# Mutations in a minibinder against the DjlA N-terminal domain

The binder covered a largely helical surface of a Vibrio protein containing a co-chaperone DjlA N-terminal domain, where acidic side chains lay beside a hydrophobic patch. Structures and binding effects here were computed, and none was measured.

Target sequence: MKMENNYLTEVFTTKRSKENLVHALAKLAYADNQVDKTEIQIVQEIALQVGLGQEIPSQQEVKEIKILFDNREQEISFFKEAIRLAIVDENYSDIEREFLKSLSESFGWSKEDFSKLEEEQESLHWLKHTQTIELD

Starting binder (67 residues): QLRSWEAYTRREKLFLQLLPKFYRRRRSVEKARRFAEAAVRIAREMGDEEGVAAAEAALAYVEALMQ

Structure prediction before any mutation:
């Protein structure tokens, strides 16, 4: 995955905001108690990219985390990364979708704004997926 | 309108096969239309001509369902 790596450090500028991003992604990865090793590895890579090292919170530690960001730009960036994480194995689960949808509502997003971002990320995934599959 | 299955390219067929999973999960043909519209726009931004054709085929299919 070519990282939009410099943009994350431009959006998440403090240690706390970087922790918020990584903790929120970890909480998503644990959302249905089915820990996907690939999803955890991606969260670890993001933690490294923002300068936090590879240590991420355990499943137990994330249960008490409240997901909060400083501004809309951070929220948008989180949702882009979260949706990409959720569809990494080409199956965006109902549990993960419901988790992200509920979170967007708590941030004050309209249903339309969240749906547009979700549709864009899913469309991008399918376009790239169908471009790279040579099933002939 | 809609073409016969044999007339679609491989990539168009893949997009059309994925579309029912999308709108069944979303329980909304209107959301499926918006998904296809976003796919057309994104494919154009990427310069992906074949992707544009595939997304336009999906959009035509969904619009036919809405009428």
């Amino acid at each position: 995955m070519k990282m939009e790596n410099n943009y994350l450090t431009e959006v998440f500028t403090t240690k706390r905001s970087k922790e918020n991003l990584v903790h929120a992604l970890a909480k998503l990865a644990y959302a249905d108690n089915q820990v996907d090793k690939t999803e955890i590895q991606i969260v670890q890579e993001i933690a490294l990219q923002v300068g936090l090292g590879q240590e991420i919170p355990s499943q137990q530690e994330v249960k008490e985390i409240k997901i909060l960001f400083d501004n809309r730009e951070q929220e948008i960036s989180f949702f882009k990364e979260a949706i990409r994480l959720a569809i990494v194995d080409e199956n965006y689960s109902d549990i993960e979708r419901e988790f992200l949808k509920s979170l967007s509502e708590s941030f004050g997003w309209s249903k339309e704004d969240f749906s547009k971002l979700e549709e864009e990320q899913e469309s991008l995934h399918w376009l790239k997926h169908t471009q790279t599959i040579e099933l002939d | 309108q809609l073409r016969s299955w044999e007339a679609y390219t491989r990539r168009e067929k893949l997009f059309l096969q994925l579309l029912p999973k999308f709108y069944r999960r979303r329980r909304s043909v209107e959301k499926a239309r918006r998904f296809a519209e976003a796919a057309v726009r994104i494919a154009r931004e990427m310069g992906d001509e074949e992707g544009v054709a595939a997304a336009e085929a999906a959009l035509a299919y969904v619009e036919a369902l809405m009428q």

Residues numbered 90 or above belong to the target, and all mutations were in the binder. Binder helix 1 lay against the target's Trp126, Leu127 and Thr130, while helix 2 covered Ser123 and formed salt bridges to Glu119 and Glu120. Each trial was built on and compared with the baseline, the best design so far, initially the starting binder.

## Trial 1: Phe22Tyr and Ala38Gly

Phe22Tyr with Ala38Gly was predicted to bind worse. Phe22 in helix 1 had grazed the target's Glu122 and Trp126, and Ala38 in helix 2 had grazed Glu119 and Ser123. The variant had no reliable pose. Glycine may have destabilized helix 2, but the mutations' effects could not be separated.

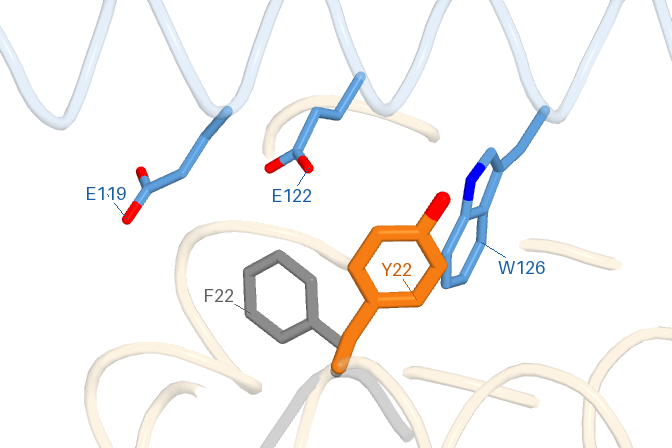
Phe22Tyr laid onto the baseline pose near Glu119, Glu122 and Trp126, with the old side chain gray, the new one orange and target residues blue. Each close-up shows one of several predicted models, with close polar atoms joined by dashes; the text goes by what most predictions agree on, which may be fewer bonds.

## Trial 2: Phe15Tyr and Ala43Thr

Predicted affinity decreased sharply with Phe15Tyr and Ala43Thr. Phe15 had rested against the target's Trp126, Leu127 and Thr130, and Ala43 against Leu127. The variant could not be placed confidently, perhaps because both mutations brought hydroxyls to a hydrophobic contact.

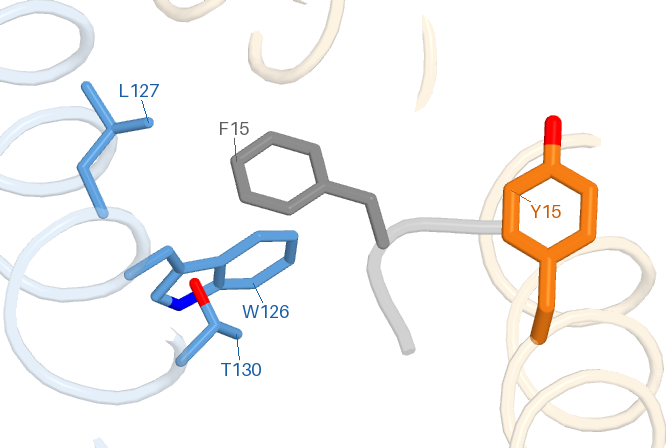
Phe15Tyr overlaid on the baseline pose beside Trp126, Leu127 and Thr130.

## Trial 3: Leu14Tyr and Ala39Ser

Leu14Tyr with Ala39Ser was predicted to be harmless, ranking about level with the baseline, which was retained. Tyr14 extended leucine's contact with the target's Thr130 to Trp126, His129 and Ile133, and hydrogen-bonded to His129. Ser39 formed hydrogen bonds with Ser123, which alanine had only brushed. Elsewhere, binder Arg10 reached Leu135 and Asp48 bonded to Gln131, while Lys31 approached the like-charged Arg97. The added contacts brought no clear predicted gain.

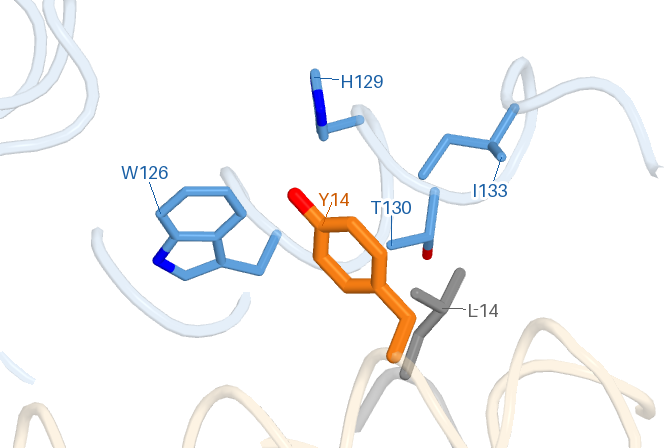
Leu14Tyr with Trp126, His129, Thr130 and Ile133.

## Trial 4: Arg10Ile and Leu18Lys

The variant carrying Arg10Ile and Leu18Lys ranked far worse, and its pose was uncertain. Isoleucine could not reproduce the side-chain hydrogen bond from Arg10 to the target's Ile133 backbone. Lysine introduced a charge where Leu18 had covered Trp126. Either change could have contributed.

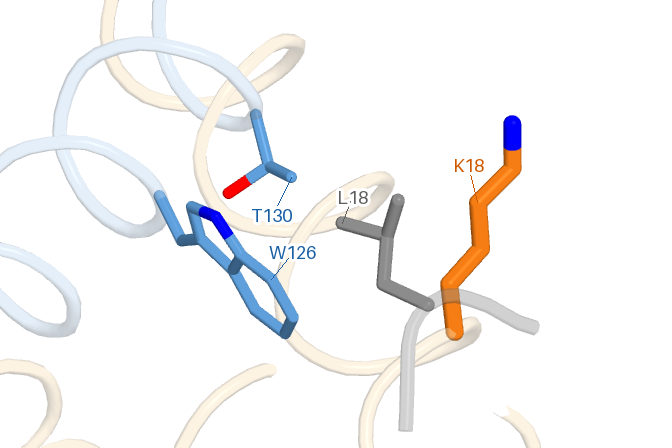
Leu18Lys superimposed on the baseline pose near Trp126 and Thr130.

## Trial 5: Phe35Glu and Ala39Phe

Phe35Glu and Ala39Phe together were predicted to bind much more weakly. Phe35 had lain against the target's Ser123 and Trp126, and Ala39 had lightly touched Ser123 and Leu127. No dependable pose emerged. Glu35 may have been repelled by Glu119 and Glu122, and Phe39 was probably too bulky.

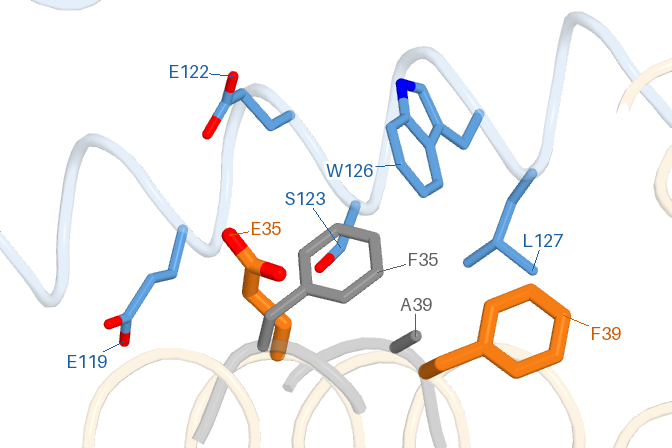
Phe35Glu and Ala39Phe laid onto the baseline pose near Glu119, Glu122, Ser123, Trp126 and Leu127.

## Trial 6: Phe15Ile and Ala39Ile

Phe15Ile with Ala39Ile was predicted to be very harmful, and the binder's placement became unclear. Although hydrophobic, isoleucine lacked the flat ring that Phe15 had presented to the target's Trp126 and Leu127. At position 39, it may have crowded Ser123 without offering a hydrogen bond.

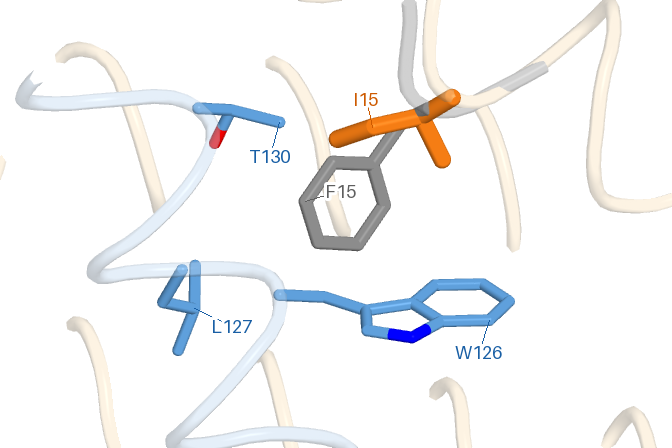
Phe15Ile overlaid on the baseline pose beside Trp126, Leu127 and Thr130.

## Trial 7: Ala38Leu and Met46Leu

Ala38Leu and Met46Leu caused a large decrease in predicted affinity and left no reliable pose. Leu38 may have needed more room than alanine had beside the target's Glu119 and Ser123. Leu46, shorter and less flexible than methionine, may have fitted Leu124 less well.

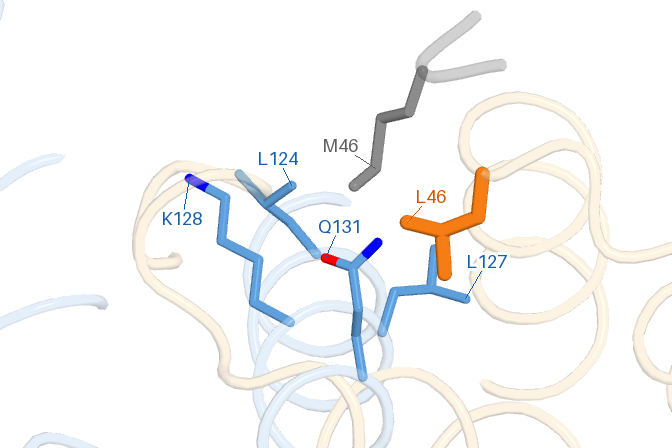
Met46Leu superimposed on the baseline pose near Leu124, Leu127, Lys128 and Gln131.

## Trial 8: Leu19Lys and Phe35Asn

With Leu19Lys and Phe35Asn, the binder ranked far worse and could not be positioned with confidence. Leu19 had made no consistent target contact, although a charge there could have disturbed the binder's own packing. Asn35 replaced a hydrophobic contact with the target's Trp126 by a polar amide, plausibly a poor match.

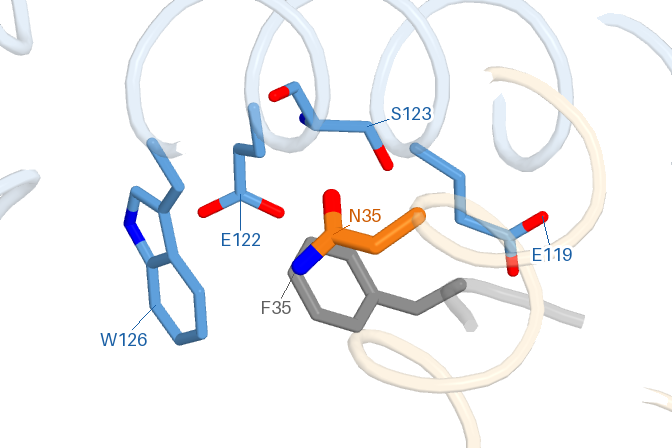
Phe35Asn laid onto the baseline pose near Glu119, Glu122, Ser123 and Trp126.

## Trial 9: Phe15Lys and Phe22His

Phe15Lys with Phe22His was predicted to bind far worse, with no trustworthy pose. Lys15 substituted a charged chain for the ring on the target's hydrophobic patch, which seemed the likelier cause. His22 altered only a light contact with Glu122 and Trp126, but was not tested alone.

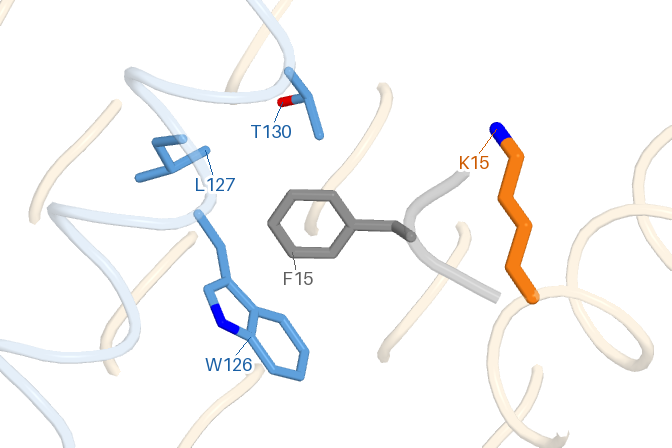
Phe15Lys overlaid on the baseline pose beside Trp126, Leu127 and Thr130.

## Trial 10: Arg11Val and Arg26Ser

Predicted affinity decreased steeply with Arg11Val and Arg26Ser, and the pose was unresolved. Arg11 had hydrogen-bonded to the target's Thr130 and the Leu127 backbone while lying against Thr130 and Gln131. Valine had neither the reach nor the polar groups for this. Arg26 had no stable target contact, so suspicion fell mainly on position 11.

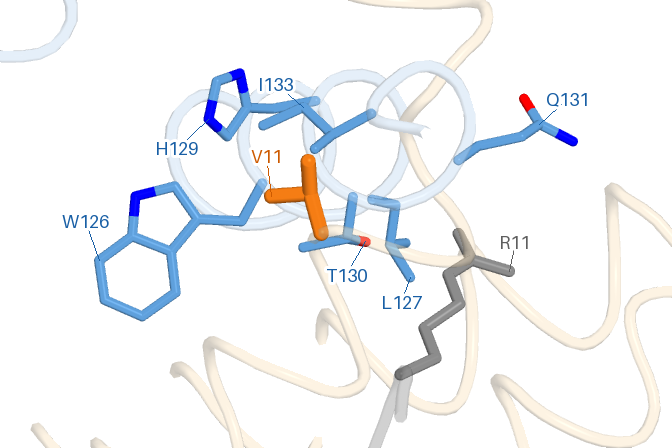
Arg11Val superimposed on the baseline pose near Leu127, Thr130 and Gln131.

## Trial 11: Phe15Tyr and Leu19Tyr

Phe15Tyr with Leu19Tyr ranked far worse and gave no convincing pose. Tyr15 had now accompanied a large predicted loss with different partner mutations, suggesting that its hydroxyl fitted poorly against the target's Trp126, Leu127 and Thr130. Added bulk at position 19, previously without a lasting target contact, could also have mattered.

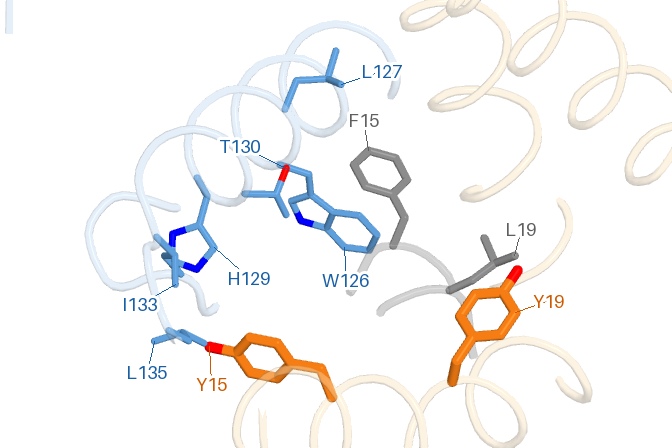
Phe15Tyr and Leu19Tyr laid onto the baseline pose near Trp126, Leu127, His129 and Thr130.

## Trial 12: Phe35Val and Ala39Thr

Phe35Val with Ala39Thr was predicted to bind much more tightly and became the baseline. Val35 kept the contact with the target's Trp126 and the backbone hydrogen bond to Ser123, and now packed against Glu122 instead of Ser123. Thr39 turned alanine's glancing contacts into packing against Ser123 and Leu127, plus hydrogen bonds to Ser123.

Elsewhere, binder Arg25 bonded to the Glu90 backbone, Lys31 approached Arg97, and Arg41 lost its salt bridge to Glu120. The smaller valine may have let helix 2 settle, while threonine combined serine's hydroxyl with a methyl group for packing. Neither mutation could be credited alone.

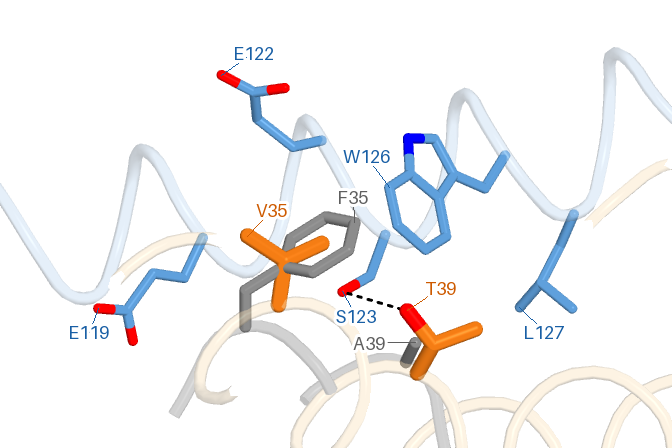
Phe35Val and Ala39Thr with Glu119, Glu122, Ser123, Trp126 and Leu127.

## Trial 13: Pro20Glu and Phe22Tyr

Predicted affinity increased with Pro20Glu and Phe22Tyr, and both were carried forward. Tyr22 packed against the target's Glu122 as well as Trp126, which Phe22 had contacted in the baseline. Position 20 had no persistent target contact before or after, but removing proline may have regularized helix 1.

Binder Leu18 reached His129, Lys21 formed a salt bridge with Glu90, and Arg26 lay against Arg97 as Lys31 moved away from it. Tyr22 had also appeared in trial 1, so that predicted loss may have reflected Gly38 or the different background.

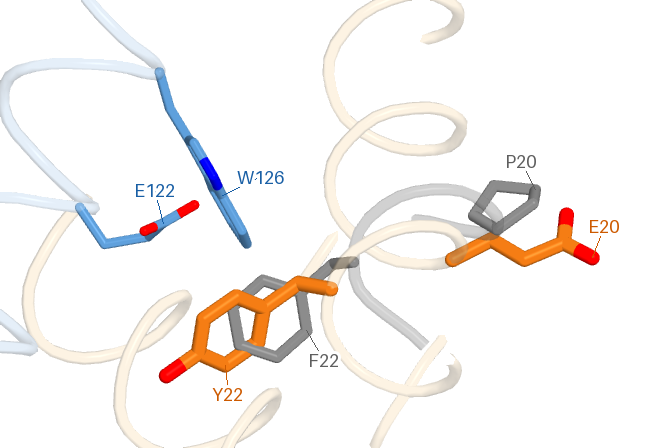
Phe22Tyr, made with Pro20Glu, in a close-up with Glu122 and Trp126.

## Trial 14: Ala38Val and Met66Glu

Ala38Val with Met66Glu was predicted to bind more weakly. Ala38 had only skimmed the target's Ser123, whereas Val38 pressed against Glu119 and Glu120. Position 66, in helix 3, had no regular target contact in either form.

Binder Arg26 and Arg41 gained salt bridges to Asp94 and Glu120. However, Arg34 lost its bridge to Glu112, Val35 lost Glu122, and Lys31 again neared Arg97. Extra bulk at position 38 may have shifted helix 2, although Glu66 could have affected the fold.

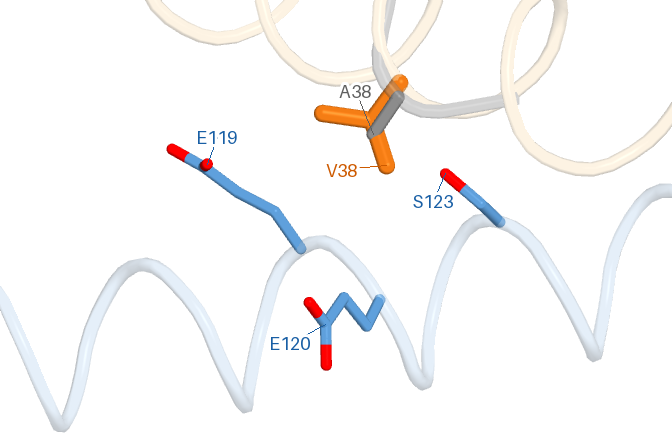
Ala38Val with Glu119, Glu120 and Ser123.

## Trial 15: Arg26Met and Ala43Gln

Arg26Met and Ala43Gln were jointly predicted to be very harmful, leaving the pose in doubt. Arg26 had lain against the target's Arg97 despite their like charges, and removing that repulsion did not rescue the variant. Gln43, like threonine earlier, put a larger, polar group where alanine had met Leu127, a possible source of the loss.

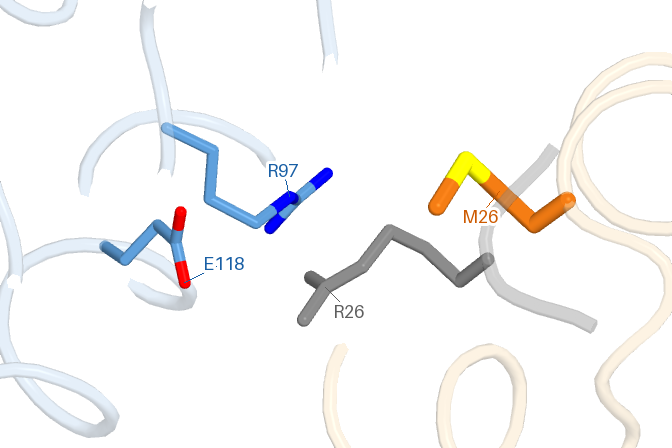
Arg26Met with Arg97 and Glu118.

## Trial 16: Leu18Phe and Ala36Glu

The binder with Leu18Phe and Ala36Glu ranked far worse and had no well-defined pose. Leu18 had fitted against the target's Trp126 and His129, where a rigid ring may have been too large. Glu36 introduced bulk and charge where alanine had just reached Trp126.

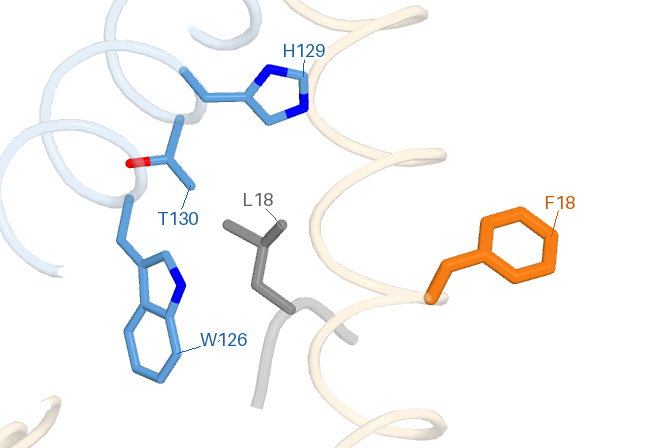
Leu18Phe overlaid on the baseline pose near Trp126, His129 and Thr130.

## Trial 17: Phe15Asn and Tyr22Arg

Phe15Asn with Tyr22Arg was predicted to bind far worse, and no credible pose was obtained. The mutations removed the rings that had met the target's Trp126 from positions 15 and 22. Arg22 might have paired with Glu122, but any such benefit apparently did not offset the lost packing.

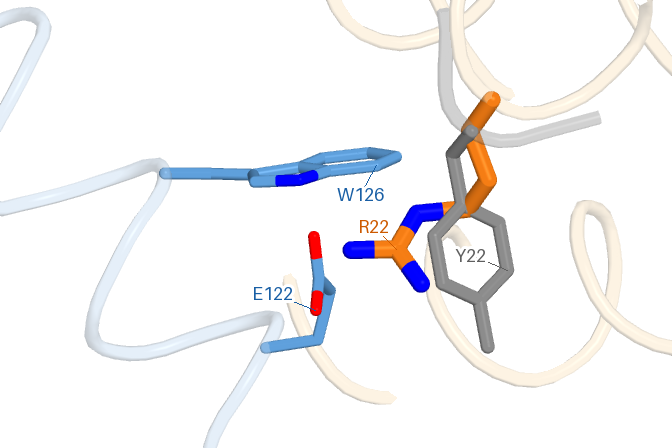
Tyr22Arg superimposed on the baseline pose beside Glu122 and Trp126.

## The final design

The best design came from trial 13 and carried Pro20Glu, Phe22Tyr, Phe35Val and Ala39Thr. It ranked far better than the starting binder, and its interface was predicted with confidence.

Final sequence: QLRSWEAYTRREKLFLQLLEKYYRRRRSVEKARRVAEATVRIAREMGDEEGVAAAEAALAYVEALMQ

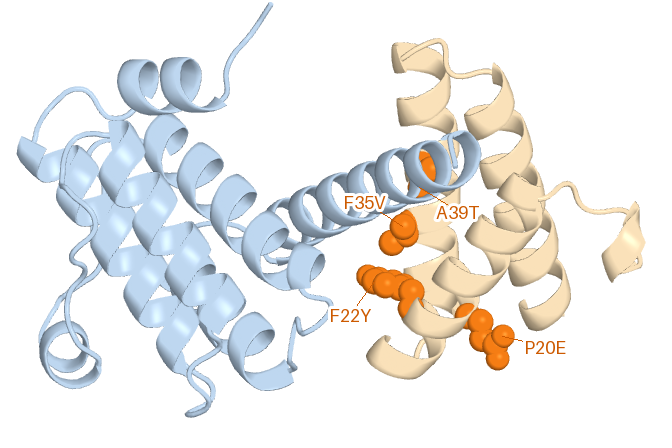
The final complex, with the target pale blue, the binder pale orange and side chains that differ from the start as orange spheres.

## What the predictions favored at this target

The predictions favored hydrophobic cover for the target's Trp126, supplied by binder Phe15, Leu18, Leu19, Tyr22 and Val35. Target Leu127 was covered by Phe15, Thr39, Ile42 and Ala43. Phenylalanine appeared best at position 15, since every variant with tyrosine, isoleucine, lysine or asparagine there ranked far worse. Near Ser123, the favored pairing was a compact hydrophobic residue at 35 and a small hydroxyl-bearing residue at 39, with alanine retained at 38.

Long, basic binder side chains suited the polar margins. Arg11 bonded to Thr130 and the Leu127 backbone, Arg25 to the Tyr92 backbone, Lys21 to Glu90, and Arg34 to Glu112 and Glu119. Like-charge approaches remained between binder Arg26 and target Arg97, and between binder Glu50 and target Glu134.

The predictions disfavored charged or amide side chains at positions 15, 18 and 35, large ones at 39, and larger or more polar ones at 36, 38 and 43. Because mutations were always paired, these preferences remained inferences, and additional contacts alone did not ensure higher predicted affinity.